# Reading a Binder One Swap at a Time: an XRE Family Regulator

The target is an XRE family transcriptional regulator from Niallia.

Target sequence: MDSISNVIGKNLENLRKSRGYSLDKAAELTGVSKAMLAQIEKGKSNPTVSTLWKIAMGLQVSFSYFMTENATTVKKVRFKDIEPFKDDSNHYRLFSLFPYHPEKKFEVYTVELDAKTEHFSEKHAGEEYVFVGEGNIAIVIGEDKYHLEKGDALSFTSNRDHMYINTGDELATIFVLIYYPE

Starting binder, the first baseline: RRRRSSGYFESPLEYLEWLLEEAYDFLREMRREGADSDLIFRMERFIAILQNIIREYRRRYRRRR

Predicted starting complex, target first:
């Protein structure tokens, strides 16, 4: 079991080397000193959110890339083991199944939305693919409303504000894949 | 409570828990200042991943008793 500092460092080094960057070049692109990048790669530094942010933006990858251990060809995810991100209402719960990776360019979530509630999502990058596992929902994009029941799916470019509405009396379960073409 | 730079942590779990707190603080600041919604979206996903990693570390830590 690798420490989280070793995981971060290995991912940074792998990304940098796969793109043919020297430490000097990576420092130029990220605004993080060569010395700090070297320490991080060696697993000898615990970078702050701000430092991880600079690296992610400069190297054009998601934050989550650095935290993720390399998967084998088969990866099983147990839903019961996932700690969700909860919005302020606690009526919307987001479970990360497959985090973003730059070689795959997508991420996958399960979303739980309580009965008779709404969740507003401000625009973000990506192509969003929504699949209804349980319940009935509506997705509002602009002035258009799309009703989906169990087994239905919808895809849209997430560059517009959108809203998820659970129109039913039961918990709704949705699977969401977001693909980042660029 | 003031944001702090990275420092000495006695364990990977202590660092991760500190990083989660920092990430939530960062998210609150982004929302208050009207940061770009795509960046807020990315921070939320980071927090989700971090919570899962912490849960896994806590599970492993207990098994070592």
């Amino acid at each position: 079991m690798d420490s989280i500092s070793n995981v971060i460092g290995k991912n940074l080094e792998n990304l940098r080397k796969s793109r043919g960057y020297s430490l000097d070049k990576a420092a130029e692109l990220t605004g993080v000193s060569k010395a700090m990048l070297a320490q991080i790669e060696k697993g000898k530094s615990n970078p702050t959110v701000s430092t991880l942010w600079k690296i992610a933006m400069g190297l054009q990858v998601s934050f989550s890339y650095f935290m993720t251990e390399n998967a084998t060809t088969v990866k099983k995810v147990r839903f019961k083991d996932i700690e969700p991100f909860k919005d302020d209402s606690n009526h919307y719960r987001l479970f990360s199944l497959f985090p973003y990776h730059p070689e795959k360019k997508f991420e996958v979530y399960t979303v739980e939305l309580d009965a008779k509630t709404e969740h507003f999502s401000e625009k973000h990058a990506g192509e969003e693919y929504v699949f209804v596992g349980e319940g009935n929902i509506a997705i509002v994009i602009g002035e258009d409303k799309y009703h989906l029941e169990k087994g239905d799916a919808l895809s849209f470019t997430s560059n517009r504000d959108h809203m998820y509405i659970n129109t039913g009396d039961e918990l709704a379960t949705i699977f969401v894949l977001i693909y980042y073409p660029e | 409570r003031r944001r702090r730079s990275s420092g000495y942590f006695e364990s990977p779990l202590e660092y991760l828990e500190w990083l989660l707190e920092e990430a939530y603080d960062f998210l609150r600041e982004m929302r208050r200042e009207g940061a770009d919604s795509d960046l807020i979206f990315r921070m939320e996903r980071f927090i989700a991943i971090l919570q899962n990693i912490i849960r896994e570390y806590r599970r492993r830590y207990r098994r070592r008793r």

Structures and outcomes alike are computed: a model's judgement of each interface, not a laboratory test, decides how a mutant fares.

## 1. Leu27 to Phe, Arg42 to Leu

On the binder's helix 1, Leu27 just grazes target Phe85; on helix 2, Arg42 grazes target Val61 and Phe63. What happens when Leu27 becomes Phe and Arg42 becomes Leu?

Computed binding stays level, and the baseline is kept. Neither new side chain settles into a reliable position, so the contacts offer no explanation.

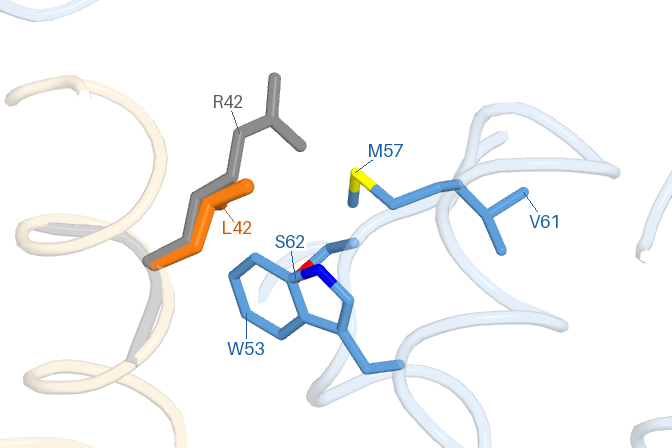
Close-up of Arg42 to Leu, old side chain gray and new one orange, with target Trp53, Met57, Val61 and Ser62 in blue. The close-ups each come from a single predicted structure, whose polar contacts are dashed; the text follows the consensus of the predictions, so the two can differ.

## 2. Phe9 to Gln, Leu39 to Tyr, Arg45 to Ile, Ala48 to Ile

Binder Phe9, in the loop, rests on target Asn46. On helix 2, Leu39 covers target Trp53 and Met57, Arg45 hydrogen-bonds to target Tyr109, and Ala48 lightly meets Glu83, Phe85 and Leu94. Can this mutant trade those contacts for better ones?

The modelled interface neither improves nor deteriorates, so the baseline stands. Gln9 loses its contact and Ile45 keeps only packing against Tyr109, while Ile48 gains firmer contact with Phe85, Leu94 and Ser96. Gains and losses may offset each other.

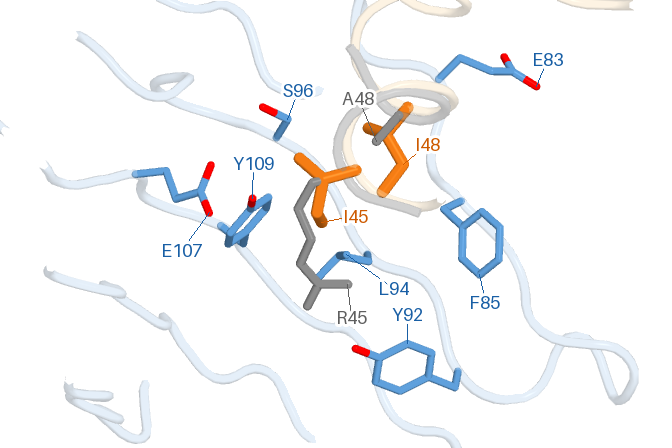
Close-up of Arg45 to Ile and Ala48 to Ile, with target Glu83, Phe85, Tyr92, Leu94, Ser96, Glu107 and Tyr109.

## 3. Phe9 to Tyr, Met30 to Arg, Leu50 to Val, Arg59 to Asn

Phe9 sits on target Asn46, and Met30 of helix 1 lies against target Trp53. On helix 2, Leu50 brushes target Met67 and Arg59 forms a salt bridge with target Asp81. How does the interface take all four swaps?

Predicted affinity holds steady; the baseline is unchanged. Tyr9 and Arg30 keep only light contact, Val50 still brushes Met67, and Asn59 loses Asp81. That salt bridge probably contributes little.

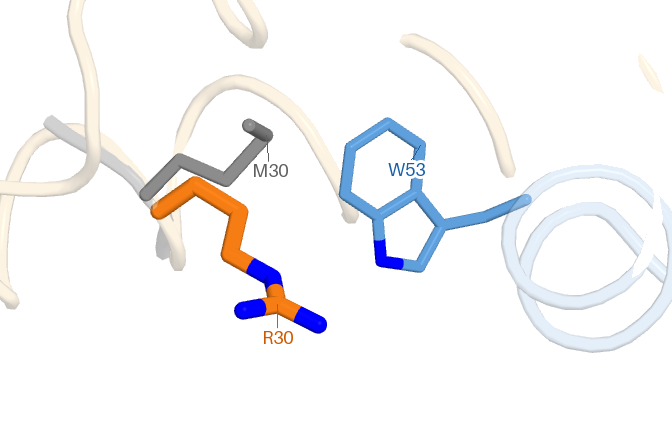
Close-up of Met30 to Arg, with target Trp53.

## 4. Pro12 to Ser, Ile53 to Arg

Pro12, on helix 1, lightly meets target Ser3 and Ile4. Ile53, on helix 2, packs against target Met67. What do a small polar residue and a long charged one do here?

This mutant is predicted to bind better, and both swaps enter the baseline. The Ser12 side chain hydrogen-bonds to the backbone of Ile4, and Arg53 forms a salt bridge with target Glu69. Opposite charges plausibly help, but the two swaps came together and can't be credited separately.

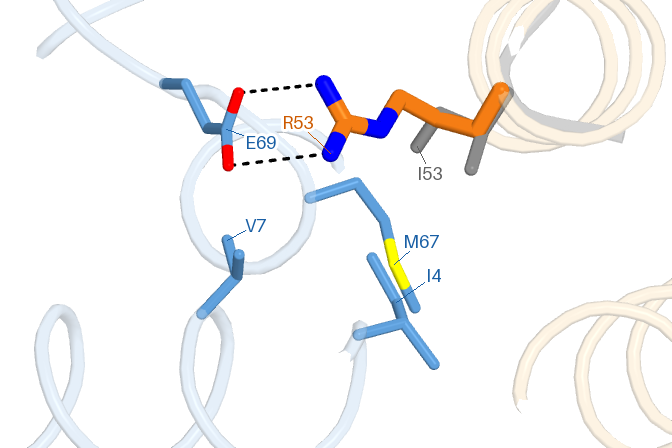
Close-up of Ile53 to Arg, with target Ile4, Val7, Met67 and Glu69.

## 5. Ile47 to Ala, Asn52 to Ser

Both positions are on helix 2. Ile47 packs against target Phe85; Asn52 touches target Ile82 and hydrogen-bonds to the backbones of Glu83 and Ser96. Does trimming both side chains matter?

Computed binding barely moves, and the baseline carries on. Ala47 still reaches Phe85, but Ser52 only grazes Glu83. The lost hydrogen bonds may be worth little at this edge.

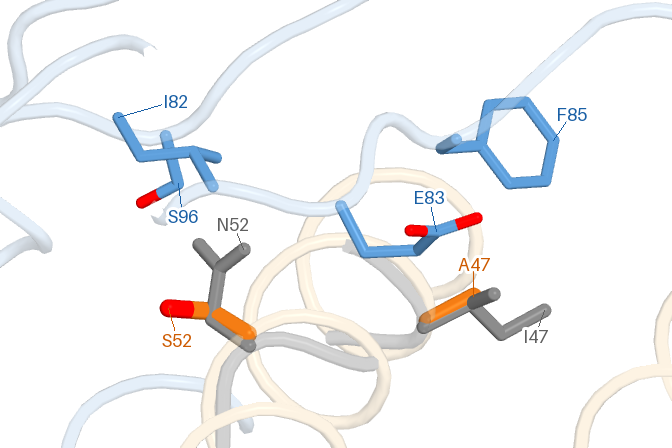
Close-up of Asn52 to Ser and Ile47 to Ala, with target Ile82, Glu83, Phe85 and Ser96.

## 6. Glu22 to Asp, Asn52 to Ala

Glu22, on helix 1, touches target Thr48 and Val49 and hydrogen-bonds to Val49's backbone. Asn52 has the contacts just described. What if the acid is shortened and Asn52 loses its polar group?

The modelled interface improves, and both swaps are kept. Asp22 holds its hydrogen bond to Val49, while Ala52 merely skims Glu83 and Ser96. Contacts are lost overall, so they don't explain the gain.

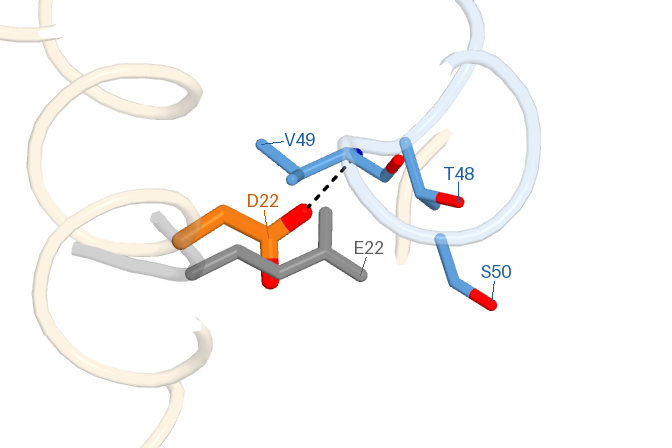
Close-up of Glu22 to Asp, with target Thr48, Val49 and Ser50.

## 7. Ala48 to Val, Gln51 to Ile

On helix 2, Ala48 has light contacts around target Phe85 and Leu94. Gln51 packs on target Glu83 and hydrogen-bonds to Pro84's backbone. Would two greasier side chains serve better?

Predicted affinity is essentially unchanged, so neither swap is adopted. Val48 and Ile51 both lack lasting contact with the target, which suggests that the contacts they replace are dispensable.

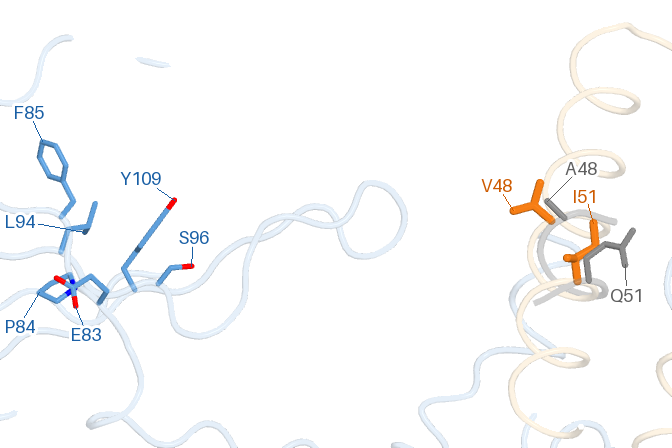
Close-up of Ala48 to Val and Gln51 to Ile, with target Glu83, Pro84, Phe85, Leu94, Ser96 and Tyr109.

## 8. Ser12 to Val, Asp38 to His

Ser12 bonds to the backbone of target Ile4. Asp38, at the start of helix 2, touches target His124 and bonds to Ala125's backbone. What follows from changing both?

Computed binding goes down sharply, and the baseline remains. Val12 packs on Ser3 and Ile4 but has no polar group to hydrogen-bond with; His38 keeps His124 but loses Ala125. The missing bond at position 12 is a plausible cause, though the pair leaves this open.

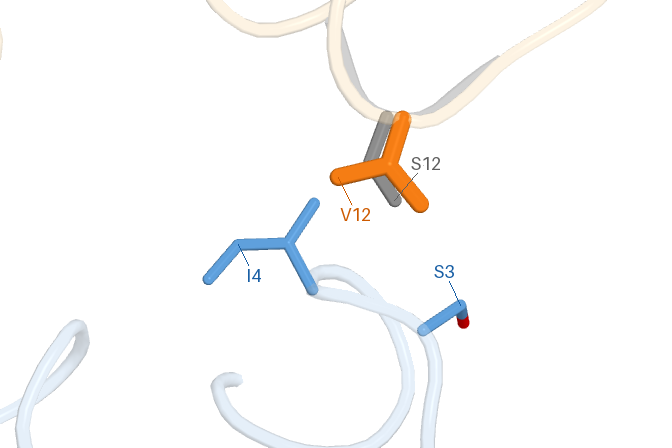
Close-up of Ser12 to Val, with target Ser3 and Ile4.

## 9. Tyr24 to Pro, Glu56 to Ile

Tyr24, within helix 1, packs on target Phe85. Glu56, on helix 2, skims target Met1 and Lys75. Can the design absorb a proline and a greasy residue here?

These swaps are predicted to diminish binding by a wide margin, and they are dropped. Neither new residue keeps steady contact, and Asp22 loses its bond to Val49. Proline tends to disrupt helices, a likely reason for much of the damage.

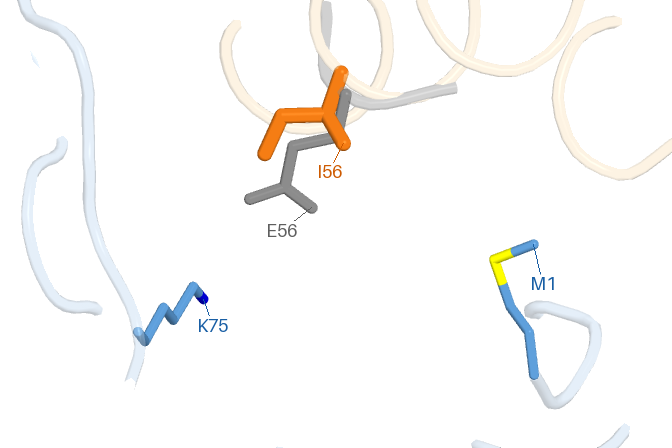
Close-up of Glu56 to Ile, with target Met1 and Lys75.

## 10. Arg4 to Glu, Ser6 to Ala, Ile49 to Phe, Arg53 to Leu

In the binder's opening loop, Arg4 makes no lasting contact and Ser6 grazes target Thr48. On helix 2, Ile49 packs on target Ser64, Met67 and Pro99, while Arg53 meets Glu69 but also lies near the like-charged Lys75. What does the combined mutant do?

It is predicted to bind better, and all four swaps join the baseline. The loop now lies against the target: the backbones of Glu4 and Ala6 hydrogen-bond to Thr48 and Asn46. Phe49 keeps Ile49's contacts, and Leu53 packs on Met67. The closer loop may contribute, but no single swap is isolated.

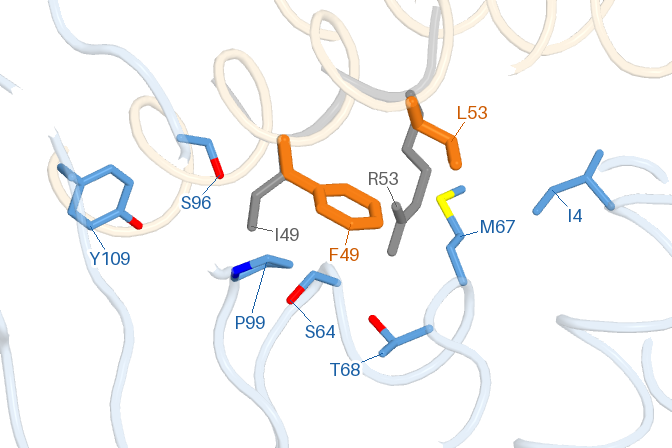
Close-up of Ile49 to Phe and Arg53 to Leu, with target Ile4, Ser64, Met67, Thr68, Ser96, Pro99 and Tyr109.

## 11. Ser5 to Arg, Ala6 to Ser, Asp22 to Glu, Phe41 to Arg

Ser5's side chain bonds to target Ser45 and to Asn46's backbone, and Ala6 sits on Asn46. Asp22 bonds to Val49's backbone; Phe41, on helix 2, packs on target His124 and Ile178. How do these four swaps fare together?

The modelled interface deteriorates, so the baseline stays. Glu22 keeps its bond and Arg41 keeps His124, but Arg5 finds no steady partner and Ser6 only grazes Asn46. The weakened loop contacts may explain part of the drop.

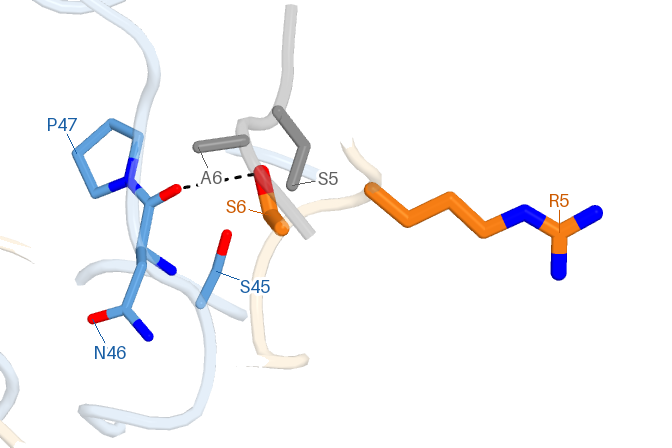
Close-up of Ser5 to Arg and Ala6 to Ser, the old binder laid onto the new pose, with target Ser45, Asn46 and Pro47.

## 12. Glu4 to Leu, Leu19 to Ile

Glu4 packs on target Met36, and its backbone bonds to Thr48 and Thr51. Leu19, on helix 1, packs on target Thr48, Val49, Leu52 and Met67. Does either side chain need its exact form?

Predicted affinity falls, and the baseline is retained. Leu4 preserves every listed contact, whereas Ile19 loses Thr48 and Leu52. That loss may matter, though the swaps weren't separated.

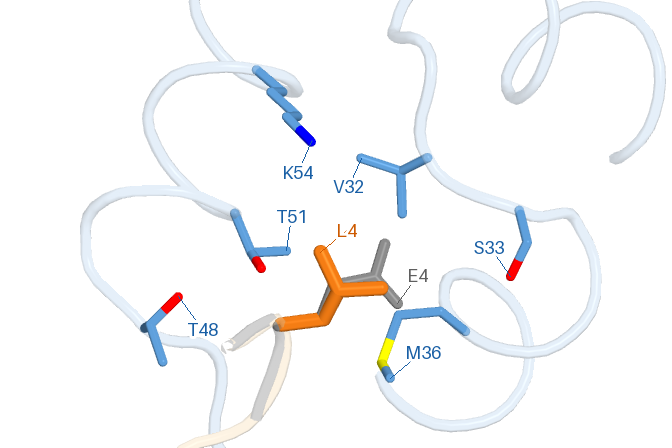
Close-up of Glu4 to Leu, with target Val32, Ser33, Met36, Thr48, Thr51 and Lys54.

## 13. Ser5 to Val, Leu39 to Asp

Ser5 holds target Ser45 and Asn46 by hydrogen bonds; Leu39 packs on target Trp53 and Met57. What if the polar residue turns greasy and the greasy one turns acidic?

Computed binding shows no real change, and the baseline persists. Val5 packs on Met36 instead, and Asp39 still touches Trp53. New packing may compensate for the lost bonds.

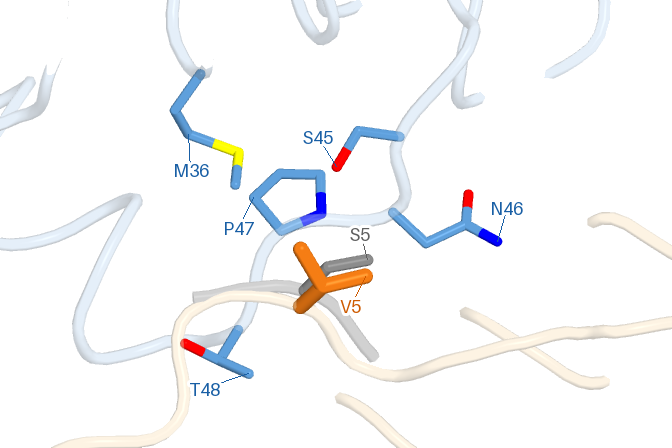
Close-up of Ser5 to Val, with target Met36, Ser45, Asn46, Pro47 and Thr48.

## 14. Arg3 to Asn, Asp38 to Asn, Leu39 to Asp, Ala48 to Ile

Arg3's backbone bonds to target Thr48, and Asp38 bonds to Ala125's backbone. Leu39 covers Trp53 and Met57, while Ala48 packs on Leu94. Where does this mutant land?

Level with the baseline, which therefore stays. Asn3 and Asn38 keep their hydrogen bonds, Asp39 keeps Trp53, and Ile48 adds Phe85 and Ser96. Extra greasy contact there seems to bring little.

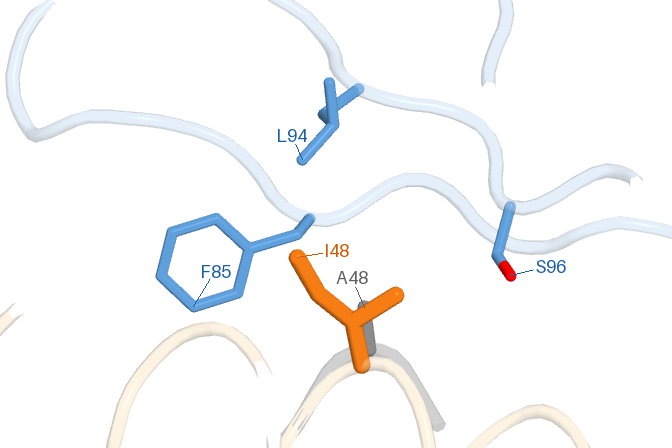
Close-up of Ala48 to Ile, with target Phe85, Leu94 and Ser96.

## 15. Asp22 to Gln, Asp38 to Asn, Phe49 to Leu, Leu50 to Ala

Asp22 and Asp38 bond to the backbones of target Val49 and Ala125. Phe49 packs on Ser64, Met67 and Pro99, and Leu50 on Met67. Do smaller or uncharged replacements suffice?

Predicted affinity drops steeply, and none is adopted. Gln22, Asn38 and Leu49 keep the contacts of the residues they replace, but Ala50 no longer holds Met67. Its small size is a plausible part of the problem, not a proven one.

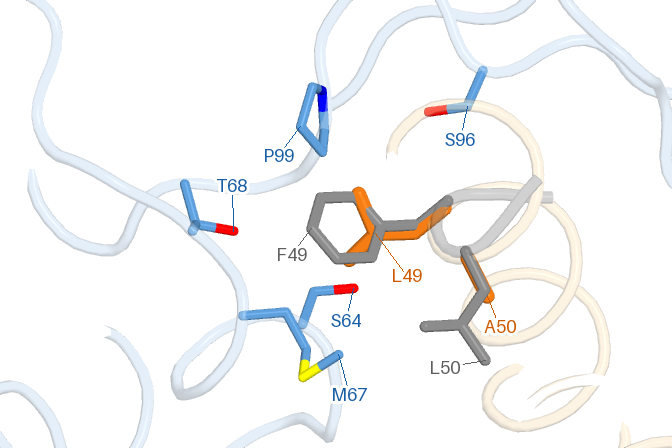
Close-up of Phe49 to Leu and Leu50 to Ala, with target Ser64, Met67, Thr68, Ser96 and Pro99.

## 16. Asp38 to Asn, Leu39 to Asp, Phe41 to Lys, Glu44 to Ile

All four line helix 2. Asp38 meets His124 and Ala125, Leu39 meets Trp53 and Met57, Phe41 meets His124 and Ile178, and Glu44 packs on Phe85. What happens when all change at once?

The set is predicted to boost binding and becomes part of the baseline. Yet only Asp39 keeps a steady contact, with Trp53. The contacts don't account for the gain, and no one swap can claim it.

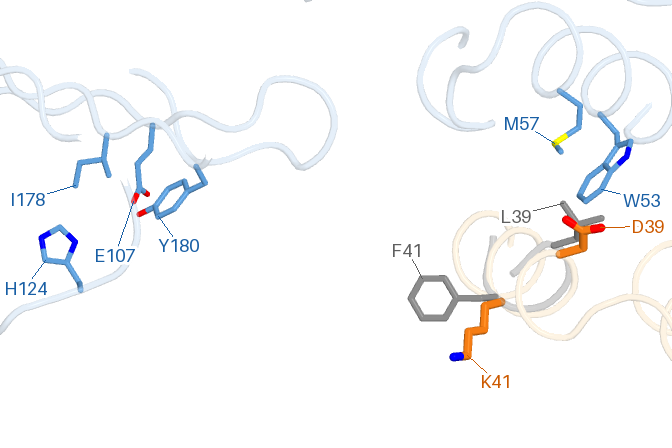
Close-up of Phe41 to Lys and Leu39 to Asp, with target Trp53, Met57, Glu107, His124, Ile178 and Tyr180.

## 17. Phe46 to Tyr, Arg64 to Leu

Phe46, on helix 2, packs on target Phe63 and Met67. Arg64, near the binder's end, skims target Met1. Does an added hydroxyl, or a lost charge, change the picture?

This mutant is predicted to bind worse, leaving the baseline in place. Tyr46 still packs on Phe63 and Met67, while Leu64 has no steady contact. A polar hydroxyl may suit these greasy neighbours poorly, but Arg64's removal could also contribute.

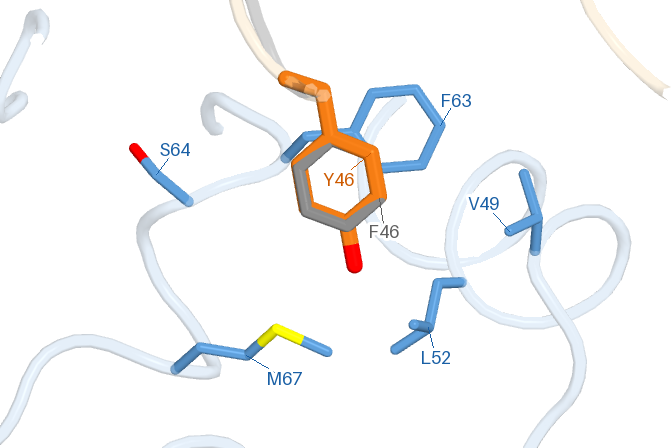
Close-up of Phe46 to Tyr, the old binder laid onto the new pose, with target Val49, Leu52, Phe63, Ser64 and Met67.

## What this target wants from a binder

The overall best is the mutant from trial 16, with a large predicted improvement over the start.

Final binder: RRRESAGYFESSLEYLEWLLEDAYDFLREMRREGADSNDIKRMIRFIAFLQALIREYRRRYRRRR

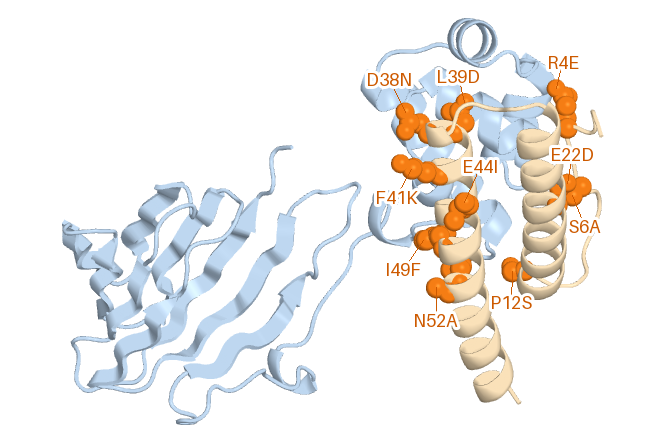
The whole final complex, target pale blue and binder pale orange, with side chains that differ from the start as orange spheres.

The predictions favor a greasy core. Binder Leu19, Phe26, Met30 and Met43 cover target Val49 and Trp53, while Phe46, Phe49, Leu50 and Leu53 gather around Met67. Keep Phe at 46 and Leu at 19 as the safer choices, and avoid Ala at 50; each warning comes from a mutant with other swaps. Position 30 is more forgiving, since Arg there, among other swaps, costs nothing overall.

Around that core, small polar contacts look useful. Ser12 can bond to Ile4's backbone, and Val there accompanies a steep loss. An acid at 22 bonds to Val49's backbone; Asp is in the best design, but Glu and Gln make the same bond, so its advantage is unproven. In the loop, let the backbone lie along Asn46 and Thr48, with small residues at 5 and 6. Arg at 5 appears in a weaker mutant, while Val is tolerated.

Contacts around Glu83, Phe85 and His124 seem less valuable: several disappear without predicted harm, and some vanish in the best design. Finally, avoid proline inside helix 1, where it comes with a severe predicted loss.